# Side-chain edits in a minibinder for steroid delta-isomerase

A loop tryptophan marks the site studied on steroid delta-isomerase from Burkholderiaceae, a surface built from helices, strands and loops. A 70-residue minibinder was edited against it in steps, each made on the parent sequence, meaning the best design up to that point. All structures and outcomes were computed rather than measured, and may not reflect real binding.

Target sequence: MPQGPDSAAMKATLLAYVERFNAGDAEGVAALYADDATVEDPVGTQPIVGKPAILAFYQHATALGARLEVVAPPRGSHGNAAALTFAVHARLEGRPARIDVTDIMTFGDDGKIRSMRAHWGPDDVHFV

Starting binder: SVEEEVVAALEAALERYPSERIREKALEAYRFFSRLAREPGLTEEEKDRGWLAFAQMLFFLIFGYEEAHR

In silico complex, binder last:
């Protein structure tokens, strides 16, 4: 019988992800992930696999100064997946940009993120 | 090896994309991930996963350049 965190707990993890990322807390972001988790960002590119690689990725990514803005309430589910829709505010070659993203995360029975898939394409990038 | 493939991708990117930002950030990222790959106790698979994470960071830098110059 599969068990994951309840819908509210998954939503809380999605919001913790944003808060920790915006605080530059790469270790705190990585701690939300399972040891064998995957990050596919954007969907269609080579996944990052395993917590050591995920931590290293977020250590570098948070140092770049991107900021995440939640633009819709997170959505839970009747299963082990939840969705977060947000804007990434970043600089691309020094030019300020907004990337409109939806993350779909799946969760294990321990409440850790098992997979994160970030949905955004080239047409979701807007220079400010 | 994964490392050799990723280093080759880095060299190609530095030649193809004449951007000081790409050079600075890609080399900084390379040094960071290279240091992590040398930590004691890592399996070869763990090292490969780290190099693939660097490759993803390189993807973001290249993508940013292409979008900014579209």
């Amino acid at each position: 019988m599969p068990q994951g965190p309840d819908s509210a707990a998954m939503k809380a993890t999605l919001l913790a992800y944003v808060e920790r990322f915006n605080a530059g807390d790469a270790e705190g972001v990585a701690a939300l992930y399972a040891d064998d988790a995957t990050v596919e960002d954007p969907v269609g590119t080579q996944p990052i696999v395993g917590k050591p690689a995920i931590l290293a990725f977020y250590q570098h990514a948070t140092a770049l100064g991107a900021r995440l803005e939640v633009v819709a309430p997170p959505r839970g589910s009747h299963g082990n997946a939840a969705a977060l829709t947000f804007a990434v505010h970043a600089r691309l070659e020094g030019r300020p940009a907004r990337i409109d993203v939806t993350d779909i995360m799946t969760f294990g029975d321990d409440g850790k993120i098992r997979s994160m898939r970030a949905h955004w394409g080239p047409d979701d990038v807007h220079f400010v | 090896s994964v490392e050799e493939e990723v280093v080759a991708a880095l060299e190609a990117a530095l030649e193809r994309y004449p951007s000081e930002r790409i050079r600075e950030k890609a080399l900084e990222a390379y040094r960071f991930f290279s240091r992590l790959a040398r930590e004691p106790g890592l399996t070869e698979e763990e090292k490969d996963r780290g190099w693939l994470a660097f490759a993803q960071m390189l993807f973001f830098l290249i993508f940013g350049y292409e979008e900014a110059h579209r």

Edited positions always refer to the binder.

## 1. Positions 22 and 60

With I to F at position 22 and F to W at position 60, the predicted interaction was strengthened. In helix 2, I22 had only grazed target E93, whereas F22 hydrogen-bonded to it through the binder backbone. In helix 3, F60 had rested against target D41, P42, F57 and W120. W60 kept the D41 and W120 contacts and added a hydrogen bond to the D41 backbone, plausibly through the ring NH that phenylalanine lacks. Binder F33 also reached target F57. Neither edit was tested alone, and both were carried forward.

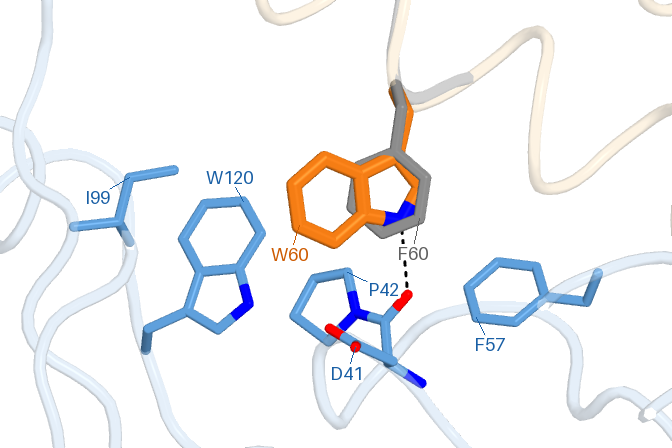
F to W at position 60, with the old side chain gray, the new one orange, and target D41, P42, F57, I99 and W120 blue. Dashes in these pictures mark polar contacts in a single prediction; a bond that most other predictions lack is treated as absent in the text.

## 2. Positions 57 and 65

Together, M to H at position 57 and Y to L at position 65 greatly hurt predicted binding. In helix 3, M57 had lain against target F57 and H60, and Y65 against target E93. The variant could not be placed reliably. A polar ring may have suited the methionine's surroundings poorly, but either edit could have been responsible.

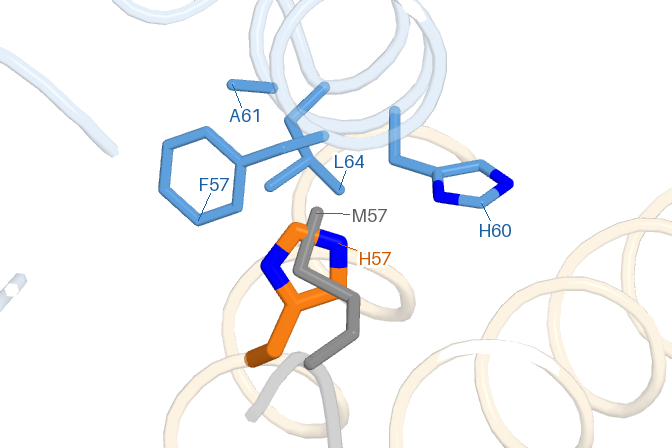
M to H at position 57, near target F57, H60, A61 and L64.

## 3. Position 56

The binder carrying Q to H at position 56 fell far short of the parent sequence in predicted binding. Q56, in helix 3, had hydrogen-bonded to target T45 and the D41 backbone while touching I48. No dependable binding mode emerged. Histidine is also polar, but its rigid ring probably could not reproduce the reach and geometry of the glutamine amide.

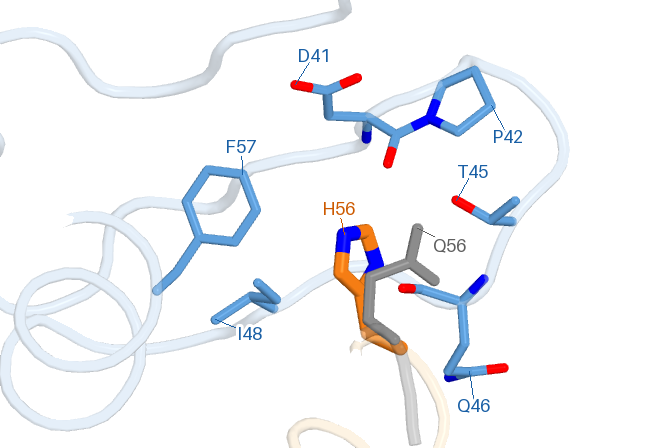
Q to H at position 56, near target D41, T45, Q46 and I48.

## 4. Position 63

For F to W at position 63, the predicted effect on binding was unfavorable. Both rings, projecting from helix 3, contacted target W120, P122 and V125. The larger one found no new partner, and the contacts did not explain the loss.

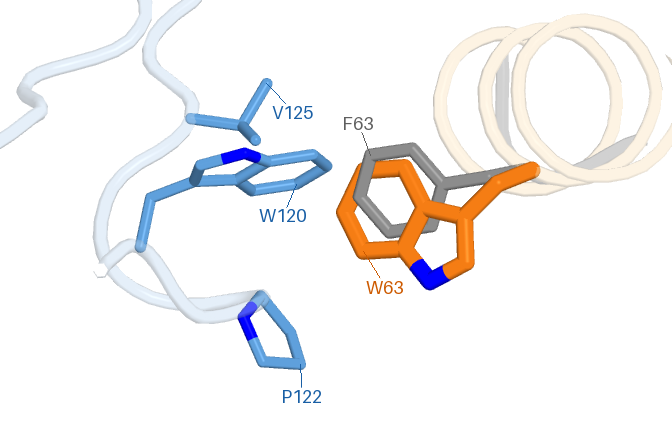
F to W at position 63, beside target W120, P122 and V125.

## 5. Positions 36 and 53

Computationally, the binder with L to Y at position 36 and A to F at position 53 bound far less favorably than the parent sequence. L36 in helix 2 had touched target P52 and A53, and the binder's own A53 in helix 3 had touched target I48. The new complex was too uncertain to interpret. Either aromatic ring might have crowded the interface.

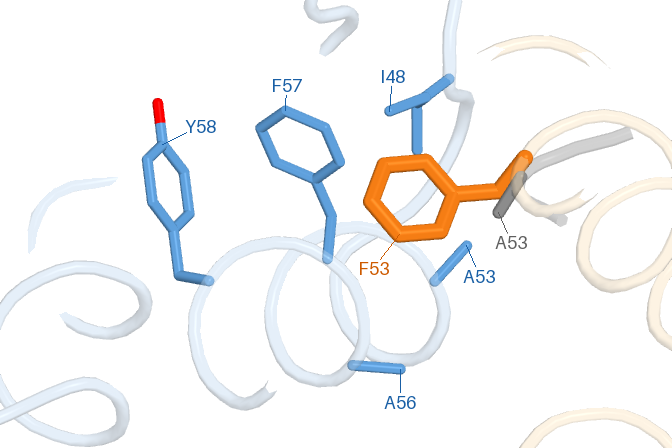
A to F at position 53, laid onto the parent sequence's pose near target I48, A53, A56 and F57.

## 6. Position 29

In the variant with A to H at position 29, the modelled interaction was greatly weakened. A29, in helix 2, had sat against target H60, and the variant had no trustworthy placement. A space suited to a methyl group may have been too small for a ring.

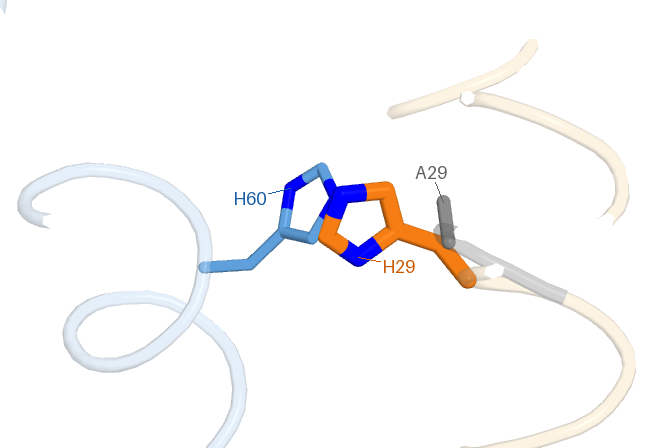
A to H at position 29, laid onto the parent sequence's pose beside target H60.

## 7. Positions 67 and 68

Combining E to N at position 67 with A to G at position 68 severely impaired expected binding. Near the end of helix 3, both original residues had contacted target F127. A68 had also touched target E93 and hydrogen-bonded through its backbone to target R95. The variant's position remained unresolved. Lost packing or a helix loosened by glycine was plausible, but the edits were not separated.

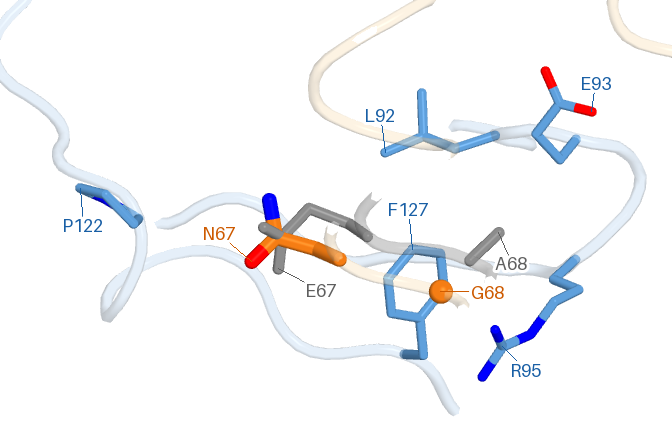
E to N at position 67 and A to G at position 68, near target E93, R95 and F127.

## 8. Position 50

The binder carrying G to Y at position 50 far outperformed the parent sequence in predicted binding. G50, in helix 3, had made no consistent contact, whereas Y50 lay across target P52, A53 and A56. These small nonpolar residues offered a helical surface that a flat ring could cover, which probably explained the gain. Replacing glycine may also have steadied the binder helix. The edit was carried forward.

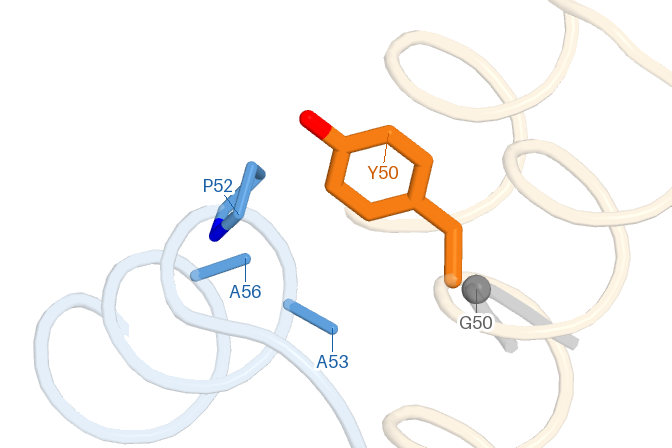
G to Y at position 50, beside target P52, A53 and A56.

## 9. Position 53

For A to I at position 53, the predicted effect was strongly unfavorable. The helix 3 alanine had touched target I48, and isoleucine additionally reached target A53 and F57. However, binder Y50 lost target P52 and A53, and binder F33 lost target F57. The branched side chain appeared to gain its contacts by wedging its neighbors away from theirs.

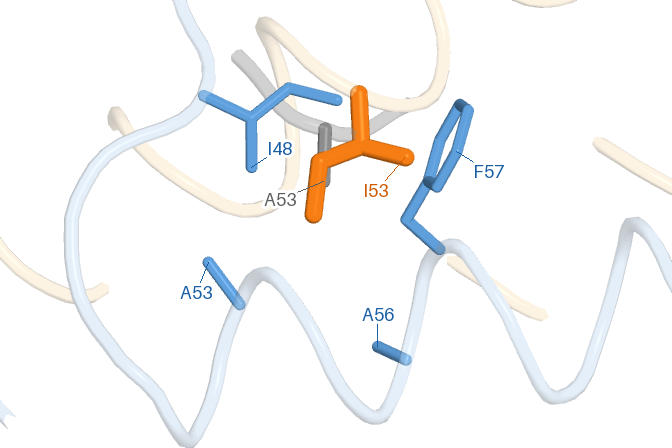
A to I at position 53, near target I48, A53, A56 and F57.

## 10. Position 59

Computationally, the binder with F to N at position 59 bound more favorably than the parent sequence. F59, in helix 3, had covered target P42 and T45, while N59 merely brushed T45. Binder Q56 gained a hydrogen bond to the target Q46 backbone, binder A53 met target A53, and binder F63 traded target P122 and V125 for P42. Removing bulk may have let the helix settle against this target loop. The edit was carried forward.

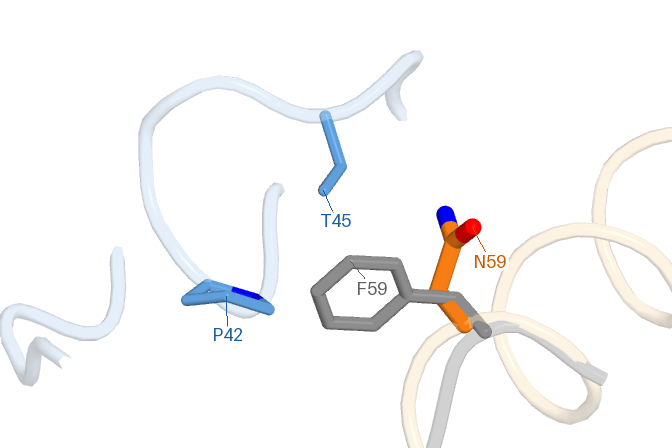
F to N at position 59, beside target P42 and T45.

## 11. Position 67

With E to L at position 67, the predicted interaction was essentially preserved. Both side chains reached from helix 3 to target P122, V125 and F127, although binder A53 lost target A53. This nonpolar patch seemed to accept leucine or the carbon stem of glutamate about equally, suggesting that the charge was dispensable. The parent sequence kept E67.

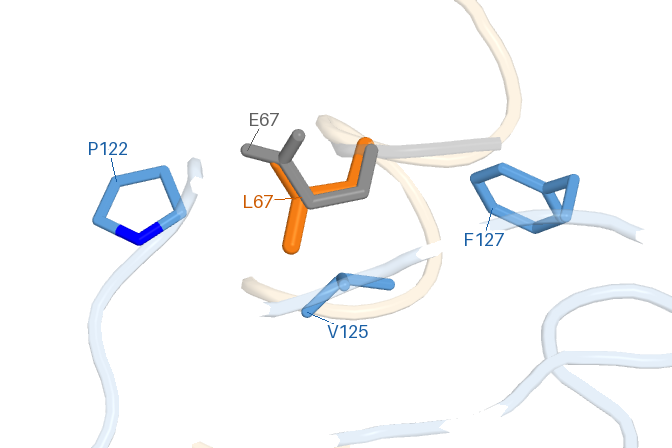
E to L at position 67, beside target P122, V125 and F127.

## 12. Positions 49 and 57

The pairing of R to F at position 49 with M to Y at position 57 badly hurt predicted binding. Both lay in helix 3. Position 49 retained target V49, while Y57 kept target H60 but exchanged F57 and A61 for L64. Hydrogen bonds appeared from binder E28 to target H60 and from binder Q56 to the target V39 backbone, yet binder F32 lost target Q59 and binder A53 lost target A53. The new bonds apparently did not offset the disturbed packing, though neither edit could be blamed alone.

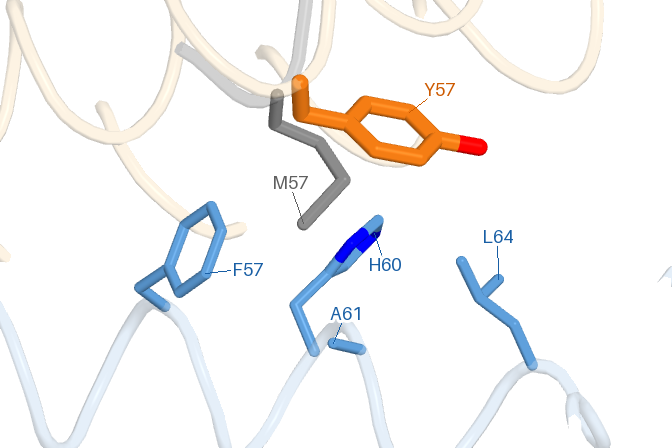
M to Y at position 57, near target F57, H60, A61 and L64.

## 13. Position 29

The binder carrying A to N at position 29 underperformed the parent sequence in modelled binding. N29 kept the helix 2 contact with target H60 and added a hydrogen bond to it. Meanwhile, binder F33 lost target H60 and binder M57 lost target A61. As with histidine, extra size here probably interfered with the surrounding fit.

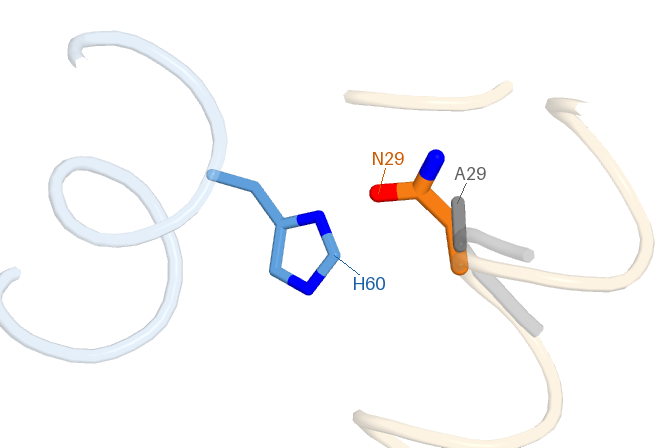
A to N at position 29, beside target H60.

## 14. Position 50

For Y to V at position 50, the computed effect was highly unfavorable. Valine still touched target P52 and A53 but no longer reached A56. Binder L42 and E46 came into contact with target P52, while binder L52 and Q56 lost their links to target Q46, and binder E28 lost target H60. A short nonpolar side chain seemed a poor substitute for the broad ring.

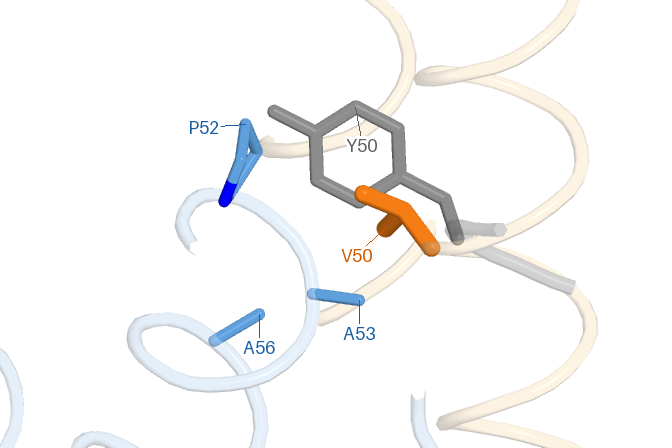
Y to V at position 50, beside target P52, A53 and A56.

## 15. Positions 50 and 56

Computationally, the binder with Y to G at position 50 and Q to L at position 56 bound much less favorably than the parent sequence. No reliable complex was obtained. The edits removed both the ring covering target P52, A53 and A56 and the amide bonded to target D41, T45 and Q46. Earlier steps suggested that both losses mattered, but their shares were unknown.

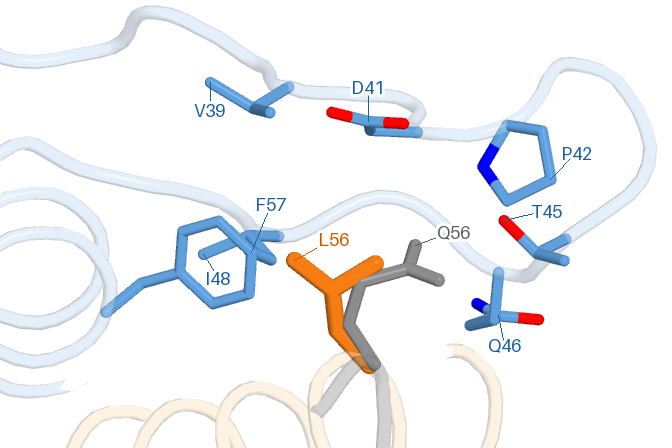
Q to L at position 56, laid onto the parent sequence's pose near target D41, T45, Q46 and I48.

## 16. Position 53

In the variant with A to L at position 53, the predicted interaction was sharply weakened. The binder alanine had fitted against target I48 and A53, and the variant could not be positioned with confidence. Leucine favors helices more than isoleucine does, so the poor results for both pointed to limited space.

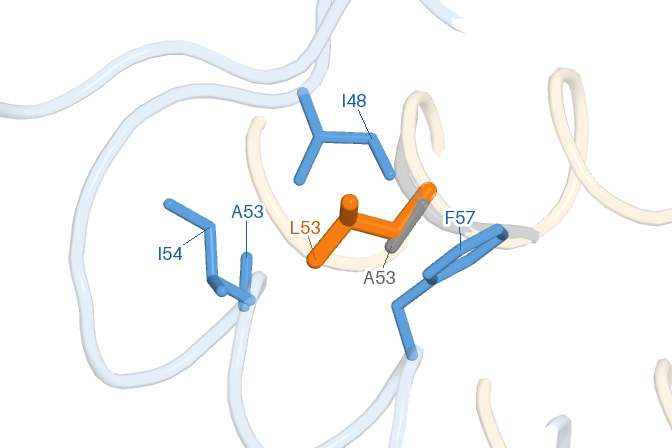
A to L at position 53, laid onto the parent sequence's pose near target I48, A53, I54 and F57.

## 17. Position 70

The edit of R to A at position 70 hurt expected binding. R70, in the terminal loop, had only skimmed target P122, and alanine made no lasting contact. So marginal a contact did not readily explain the decline.

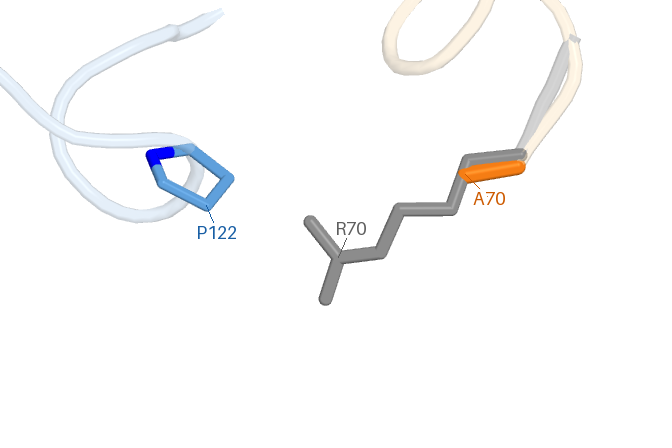
R to A at position 70, near target P122.

## 18. Positions 49 and 63

With R to K at position 49 and F to V at position 63, binding was predicted to be far looser than for the parent sequence. In helix 3, K49 preserved the positive charge and the contact with target V49. V63 kept target W120 but lost P42 and T45, and binder A53 lost target A53. Removal of the ring was the likelier cause, although it was not isolated.

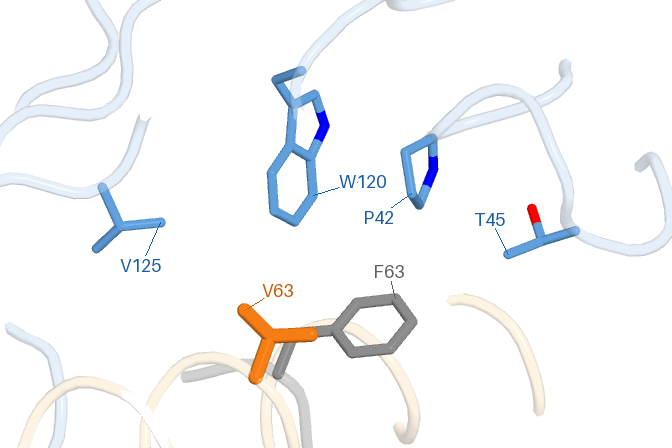
F to V at position 63, near target P42, T45, W120 and V125.

## The final design and what the predictions favored

The best design came from step 10 and was predicted to bind far better than the start. It carried I to F at position 22, G to Y at position 50, F to N at position 59 and F to W at position 60.

Final binder: SVEEEVVAALEAALERYPSERFREKALEAYRFFSRLAREPGLTEEEKDRYWLAFAQMLNWLIFGYEEAHR

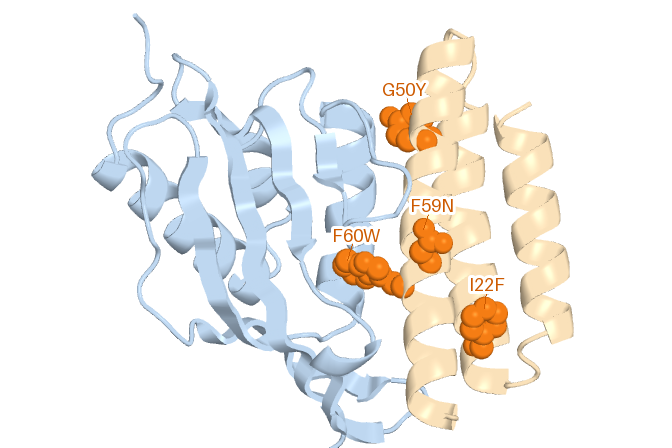
The whole final complex, with the target pale blue, the binder pale orange and side chains that differ from the start as orange spheres.

The predictions favored an interface carried mainly by binder helix 3. They called for a broad ring at position 50 over target P52, A53 and A56, and for glutamine at position 56 to hydrogen-bond with target D41, T45 and Q46. Position 63, against target W120, did better with phenylalanine than with tryptophan. Support for binder F22, W60, the flexible M57 and A68 came only from paired edits. Position 67 accepted glutamate or leucine, and position 70 preferred arginine to alanine.

Elsewhere, the predictions favored small side chains: alanine at position 29 facing target H60, alanine at position 53 facing target I48, and asparagine over phenylalanine at position 59. The edits to avoid were those that removed the ring at position 50, replaced the amide at position 56, or enlarged either of these alanines, even when the larger residue offered a new contact or hydrogen bond.